# Design review: a nanobody against the RecR Toprim domain

The surface covered by this nanobody consisted of an exposed β-strand and the helices on either side of it, where hydrophobic patches lay among charged side chains. It belongs to the Toprim domain of recombination protein RecR from *Hydrogenovibrio crunogenus*. Every structure and change in binding described here was computed, and none was measured.

Target sequence: DQLCIVETPTDVVAIEQSGIYKGQYFVLMGHLSPIDGIGPDELGLPILRDRLAQGEIQELILATNPTVEGEATAHYIQQMAIEFNISVTRLAQGIP

Starting nanobody: EVQLVESGGGVVQPGGSLRLSCAASGFPLSDADNYWYRQAAGIERELIASISIGGKTKYVDSVKGRFTISRDNSENTMYLQMNSLRAEDTGLYYCASLLSVRVRGREVAYAYWGQGTLVTVSS

A model of the two together, with the target as the first chain:
């Protein structure tokens, strides 16, 4: 299955408007932020890691925002996913 | 608003027992996969026990047979019964939920964490 990672519930609505994506979503409810003290543990990434370890996800789509924080979050998740042999795609531009 | 609040942590001697509680508000625990994690100083958070939406439990080997996760849907609370505690069980214990809902036919998962409760096992 496909799993799309987004920062907020509003992002889910935006992607659904395209009508193209048919998979599942994981909403982080935030992003990595050193200034705010939000690291991987504070963002809840261990739950995502454990979800990926179940082996049911074959493709991970990183749709965090095109900001410094969103790119940092995407990069961390991409590195985390390497150990699970999951195909990773980064969506840097939104779907019109 | 969604909130998870842990309680029940404290200081206990080796071989002792503690029962941790995790009270949820803003969503029913029955709609989520629920977890206990722990974090000792200087190491990453470790998943130690889980209970699925369907009630299936899993444990990491280091706690199997000593810890029991349970959920009371009528009280919207989950528990971790910890028996035969050891010094290595010392740490900050977090409850967590992965809430799954359907939005326009799509499954959307939300991750929520509590703030943690401290367990110290020492003589």
């Amino acid at each position: 299955d496909q799993l799309c990672i987004v920062e907020t519930p509003t992002d889910v609505v935006a992607i659904e408007q395209s009508g193209i994506y048919k998979g599942q979503y994981f909403v982080l409810m935030g992003h990595l932020s050193p200034i705010d003290g939000i690291g991987p543990d504070e963002l809840g990434l261990p739950i995502l890691r454990d979800r990926l370890a179940q082996g049911e996800i074959q493709e991970l789509i990183l749709a965090t925002n095109p900001t410094v924080e969103g790119e940092a979050t995407a990069h961390y998740i991409q590195q985390m996913a390497i150990e699970f042999n999951i195909s990773v795609t980064r969506l840097a531009q939104g779907i019109p | 608003e969604v909130q998870l609040v842990e309680s029940g942590g404290g200081v206990v001697q080796p071989g002792g027992s503690l029962r941790l509680s995790c009270a949820a508000s803003g969503f029913p625990l029955s709609d989520a996969d629920n977890y206990w994690y722990r974090q000792a100083a200087g190491i990453e958070r470790e998943l130690i026990a889980s209970i699925s939406i369907g009630g299936k439990t899993k444990y990491v080997d280091s706690v199997k047979g000593r810890f029991t996760i349970s959920r009371d849907n009528s009280e919207n609370t989950m528990y971790l019964q910890m028996n035969s505690l050891r010094a290595e069980d010392t740490g900050l214990y977090y409850c967590a939920s992965l809430l799954s809902v359907r939005v326009r036919g799509r499954e959307v998962a939300y991750a929520y964490w509590g703030q943690g409760t401290l367990v110290t096992v020492s003589s």

Numbering is sequential along each chain and follows no antibody scheme. In the starting model, binder residues 107 and 109, in the CDR3 loop, paired backbone to backbone with the target strand at Y25 and V27. Binder R106 and V108 reached the target helix bearing V12 and E16, while the framework covered the opposite flank, around target P46, I47 and D50. Each round made one swap in the baseline, the best design up to that point.

## CDR3 along the target strand

Round 1 made the swap V108Y, and computed binding went down sharply. The valine had rested against target V12 and Y25, whereas the tyrosine variant could not be placed reliably. The site may have lacked room for a ring tipped with a hydroxyl, a group that is also costly to bury without a partner.

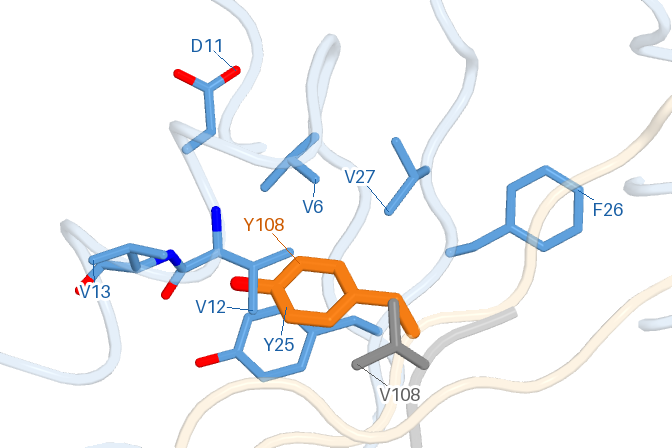
V108Y laid onto the earlier design's pose, with the old side chain gray, the new one orange and target residues, including V12, V13 and Y25, blue. Here and below, any dashes link polar atoms that lie close in one sampled model; only those that persist from model to model count as bonds in the text.

Y110R, in round 2, gave a poorer predicted binder. The tyrosine had covered target P9, V27 and M29, and no dependable pose emerged with arginine. A charged group was probably a poor match for that nonpolar patch.

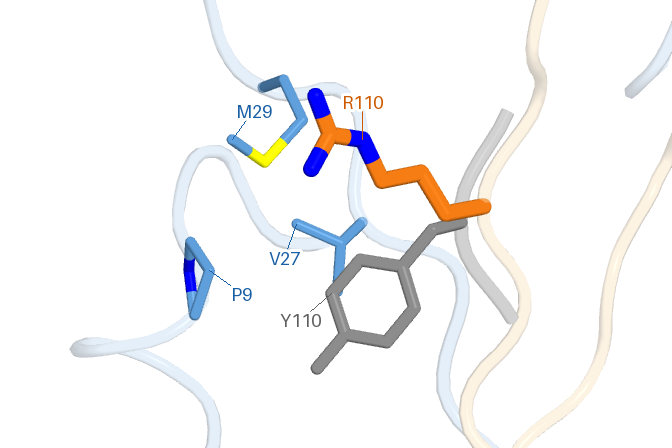
Y110R beside target P9, V27 and M29.

With R106N in round 3, the design was predicted to bind worse. The arginine had lain against target E16, K22 and Y25, forming a salt bridge to E16 and a hydrogen bond to the Y21 backbone. The variant's pose was uncertain, but a short, neutral asparagine could not have kept the bridge, which may have outweighed any relief from the like charge of K22.

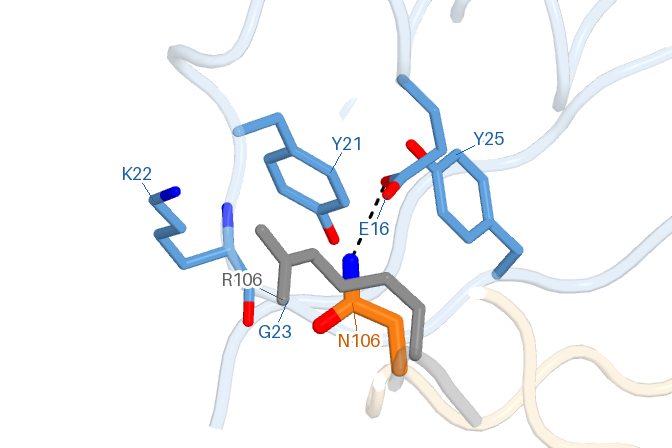
R106N with target E16, Y21, K22 and Y25.

The modelled interface deteriorated with A109D in round 4. The alanine had hydrogen-bonded through its backbone to target Y25 and V27, and the variant gave no trustworthy pose. Aspartate is a poor strand former and may have unsettled that pairing.

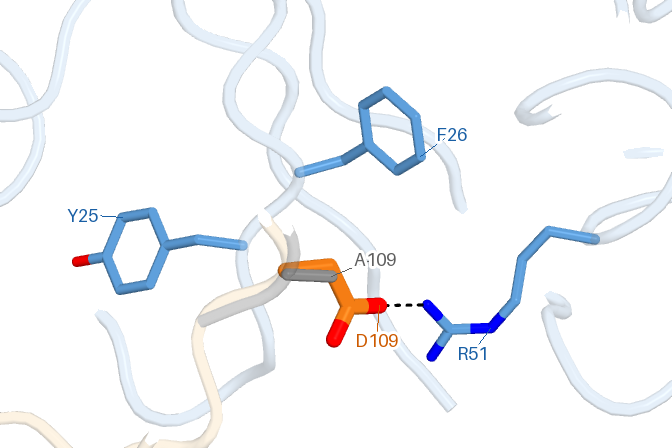
A109D near target Y25, F26 and R51.

Round 5 tried R106F, a much poorer predicted binder. Its contacts could not be assigned with confidence. Like asparagine, phenylalanine gave up the charge that complemented target E16, and putting a hydrophobic ring among charged residues plausibly added to the cost.

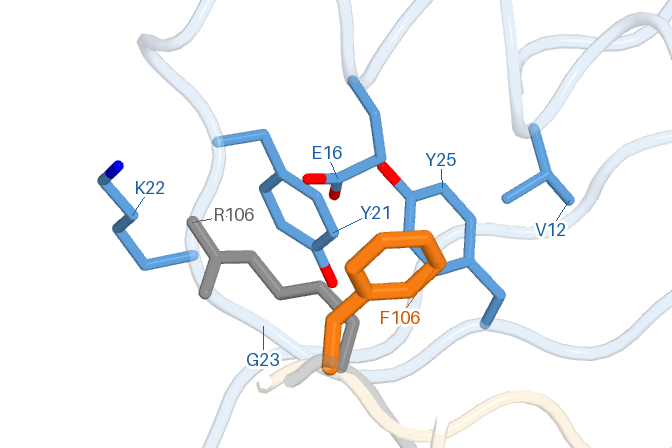
R106F among target V12, E16, K22 and Y25.

Computed binding was essentially unchanged by V108F in round 6. The ring kept the valine's contacts with target V12 and Y25 and also reached E16. Binder R106 lost its packing against E16 and Y25 but gained a hydrogen bond to the target G23 backbone, while binder E107 met target Q24 and formed a salt bridge with R51. These changes apparently offset one another, and valine stayed.

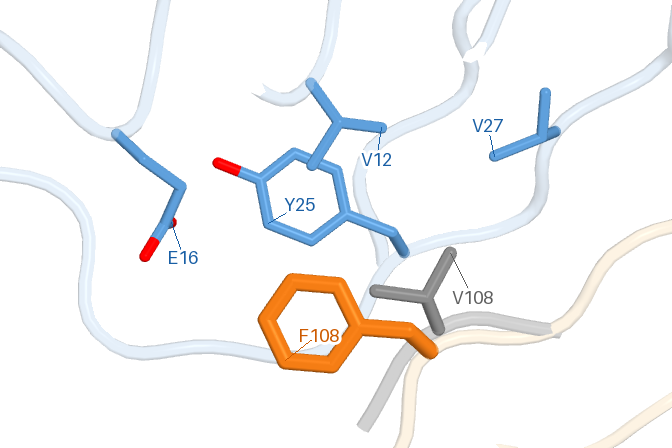
V108F with target V12, E16, Y25 and V27.

## The F26 and I47 face and the adjoining strand

In round 7, A96I made the modelled interface deteriorate severely. The alanine, at the base of CDR3, had touched target I47. No reliable pose was obtained with isoleucine, whose branched side chain may have crowded a spot sized for a methyl group.

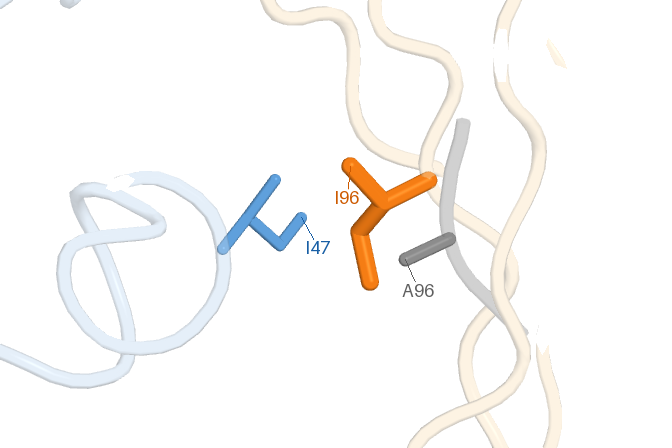
A96I next to target I47.

A109L followed in round 8, and computed binding went up substantially. Leucine preserved the backbone bonds to target Y25 and V27 and added side-chain contact with F26. Elsewhere, binder E107 gained contact with target Q24, and binder Y110 lost it with P9. Covering the F26 ring while keeping the strands paired was the likely benefit, and this design became the baseline.

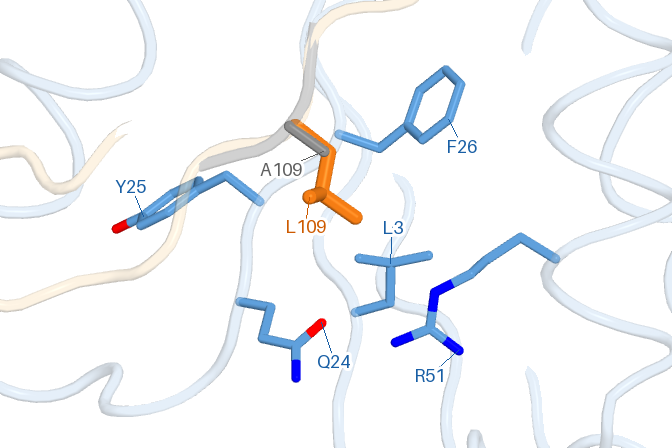
A109L among target L3, Y25, F26 and R51.

Round 9 repeated V108F, now alongside L109, and the result was predicted to bind worse. The ring touched target V12 and Y25, as valine had. Binder R106 lost its packing against target E16, although it gained hydrogen bonds to the K22 and G23 backbones and no longer sat near the K22 charge. Binder Y112 also reached target M29. These mixed changes did not clearly explain the decline, but the swap's effect evidently depended on its surroundings.

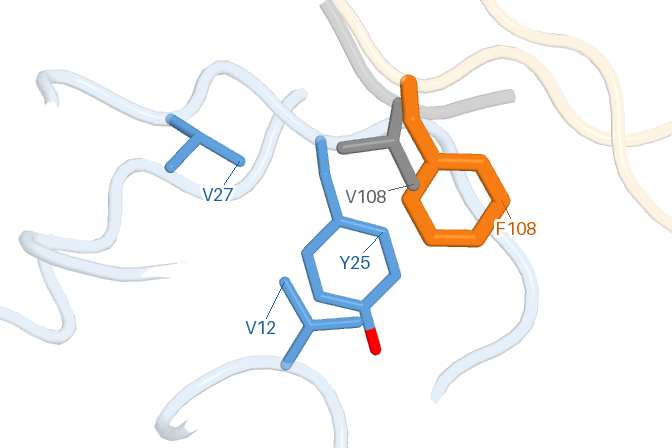
V108F beside target V12, Y25 and V27.

Computed binding went down steeply with L98G in round 10. This CDR3 leucine had spanned target F26 and I47, and without it the binder's placement became uncertain. Glycine probably left a hydrophobic gap and may also have loosened the loop.

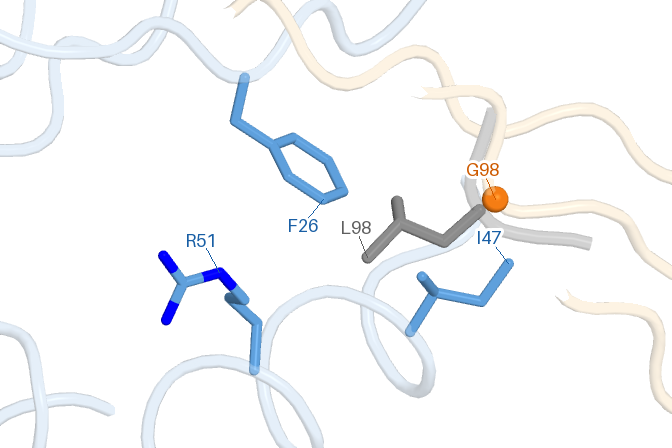
L98G with target F26, I47 and R51.

## The V12 to E16 helix and the start of the strand

The modelled interface improved with V103F in round 11. The valine, midway through CDR3, had made no consistent contact with the target, whereas phenylalanine lay against V12, V13 and E16 on the target helix. Its greater reach seemed to extend the covered surface, and F103 joined L109 in the baseline.

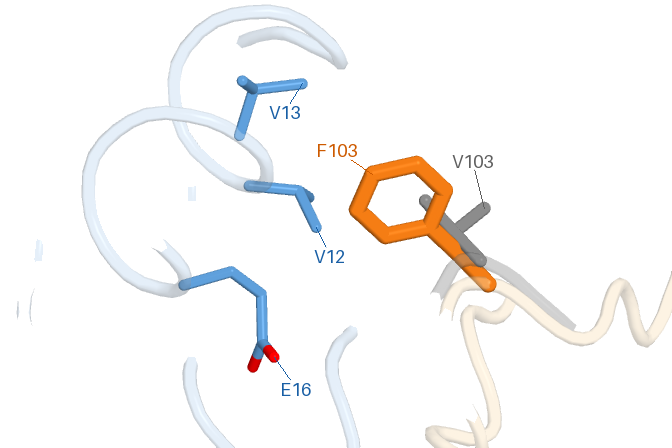
V103F alongside target V12, V13 and E16.

Round 12 reversed a charge with E107R, and computed binding held about level. Both residues touched target Q24 and paired through the backbone with Y25. Arginine brought a like charge near target R51 at no clear cost, suggesting that the backbone mattered more here than the charge. The baseline kept E107.

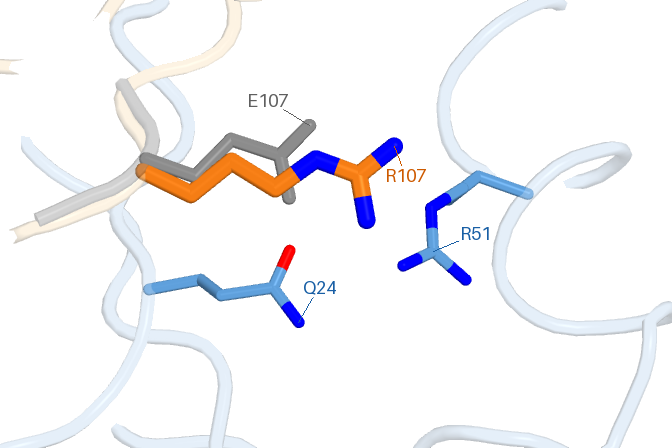
E107R near target Q24 and R51.

F103L, in round 13, produced a poorer predicted binder. Where the ring had covered target V12, V13 and E16, leucine only grazed V12, and a hydrogen bond gained between binder R106 and the target Y21 backbone did not compensate. Taken with the original valine, this suggested that the position needed the reach and broad face of a ring as well as hydrophobicity.

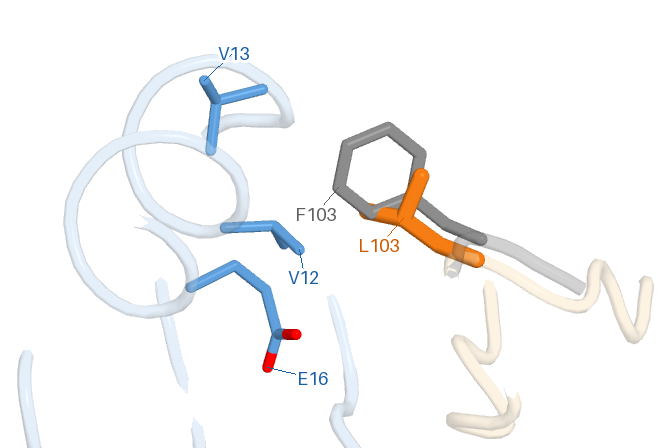
F103L with target V12, V13 and E16.

## The stretch from F26 to M29

In round 14, the L109E variant was predicted to bind worse. Glutamate retained the backbone pairing but traded contact with target F26 for packing and a salt bridge with R51. An exposed ion pair must compete with water, so it was probably worth less than the nonpolar contact it replaced.

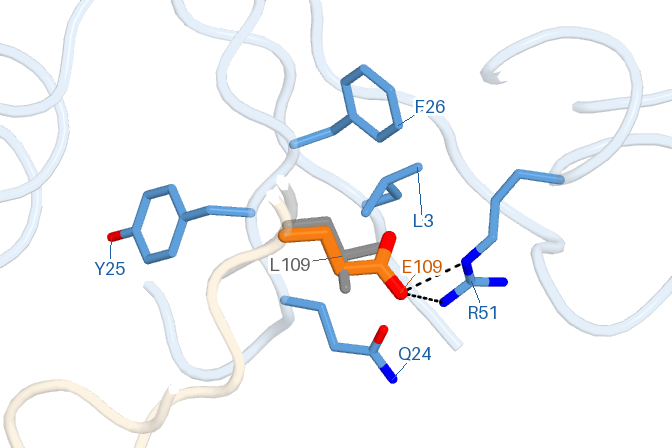
L109E among target Q24, Y25, F26 and R51.

Y110N sent computed binding down in round 15. The tyrosine had sat against target V27 and M29, which asparagine scarcely reached, and binder V108 also lost contact with target V12. The small polar side chain seemed to leave this patch poorly covered.

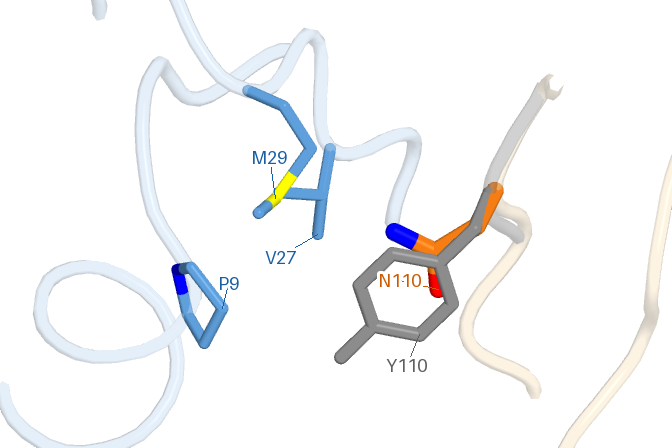
Y110N beside target P9, V27 and M29.

Round 16 brought L109N, and the modelled interface deteriorated. Asparagine kept the backbone bonds to target Y25 and V27 and still touched F26, so the contacts alone did not explain the result. A polar amide was presumably a less suitable partner for the ring than leucine's hydrocarbon.

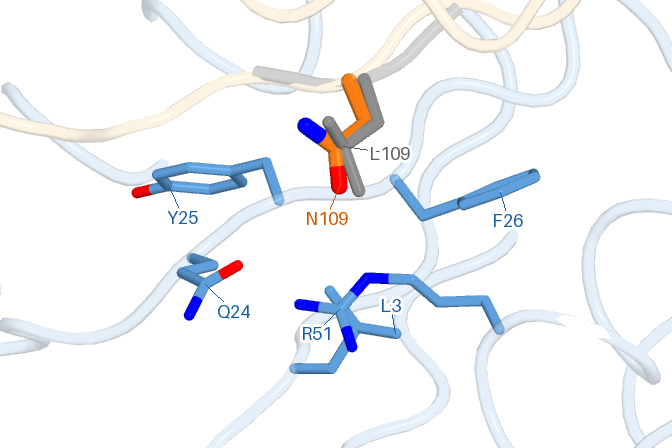
L109N with target L3, Y25, F26 and R51.

The Y110W variant of round 17 was a poorer predicted binder. Tryptophan retained target V27 and M29 and added P9, so no lost contact accounted for the decline. With arginine and asparagine also ranking below it, tyrosine may simply have offered the best-fitting shape of those tried.

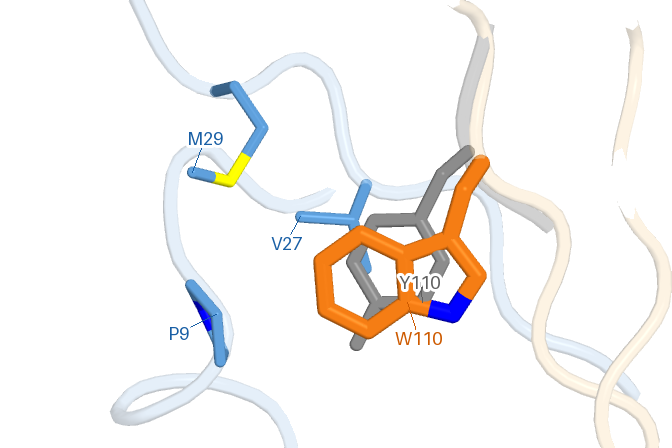
Y110W near target P9, V27 and M29.

With A111P in round 18, computed binding went up. In the baseline the alanine had touched target F26 and I47, whereas proline touched only F26, so the gain did not come from any new contact. Proline restricts its own backbone and may have helped hold this end of CDR3 in its bound shape. The swap was kept.

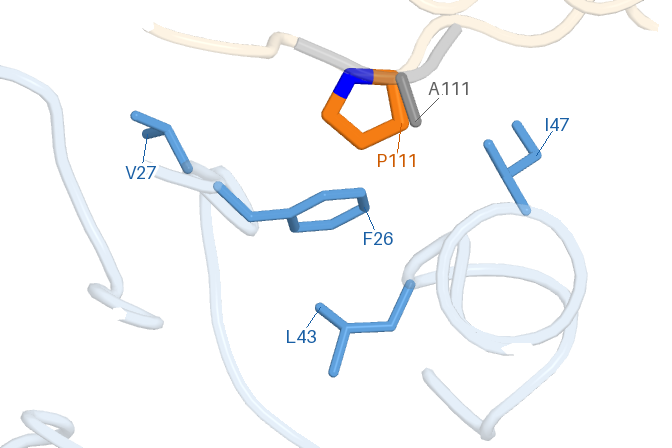
A111P among target F26, V27, L43 and I47.

## The interface as a whole

The best design combined V103F, A109L and A111P. It was predicted to bind far better than the starting nanobody, and its interface was modelled with confidence.

Final nanobody: EVQLVESGGGVVQPGGSLRLSCAASGFPLSDADNYWYRQAAGIERELIASISIGGKTKYVDSVKGRFTISRDNSENTMYLQMNSLRAEDTGLYYCASLLSVRFRGREVLYPYWGQGTLVTVSS

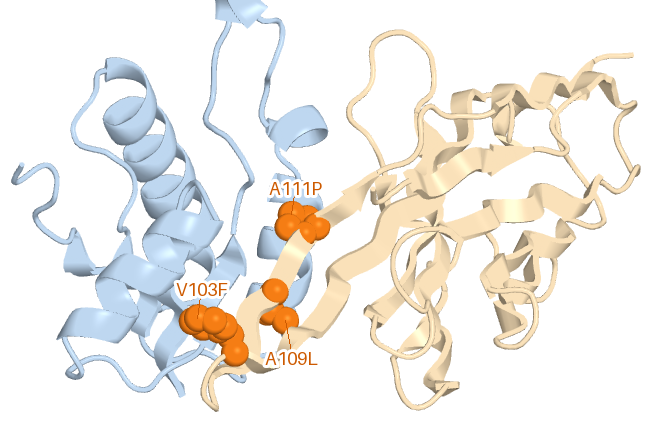
The final complex, with the target pale blue, the binder pale orange and the side chains changed by V103F, A109L and A111P as orange spheres.

The predictions favored a CDR3 that paired with the target strand through the backbones of binder residues 107 and 109 and covered the nonpolar surface on both sides. Around target F26 and I47, that meant leucines at binder positions 98 and 109, a small alanine at 96 and proline at 111. Framework Y37, R45, L47 and W113 completed that flank, though none was varied.

On the other side, the models preferred phenylalanine at binder position 103 against the helix, a compact valine at 108, tyrosine at 110 over target V27 and M29, and arginine at 106 opposite target E16. Binder position 107 tolerated either charge.

The predictions argued against added bulk at binder positions 96 and 108, stripping the side chain from 98, removing the charge at 106, and putting polar or acidic residues at 109. Extra contacts did not by themselves raise computed binding, as the salt bridge at 109 and the larger ring at 110 showed. The favored side chains matched both the size and the polarity of the target patch beneath them.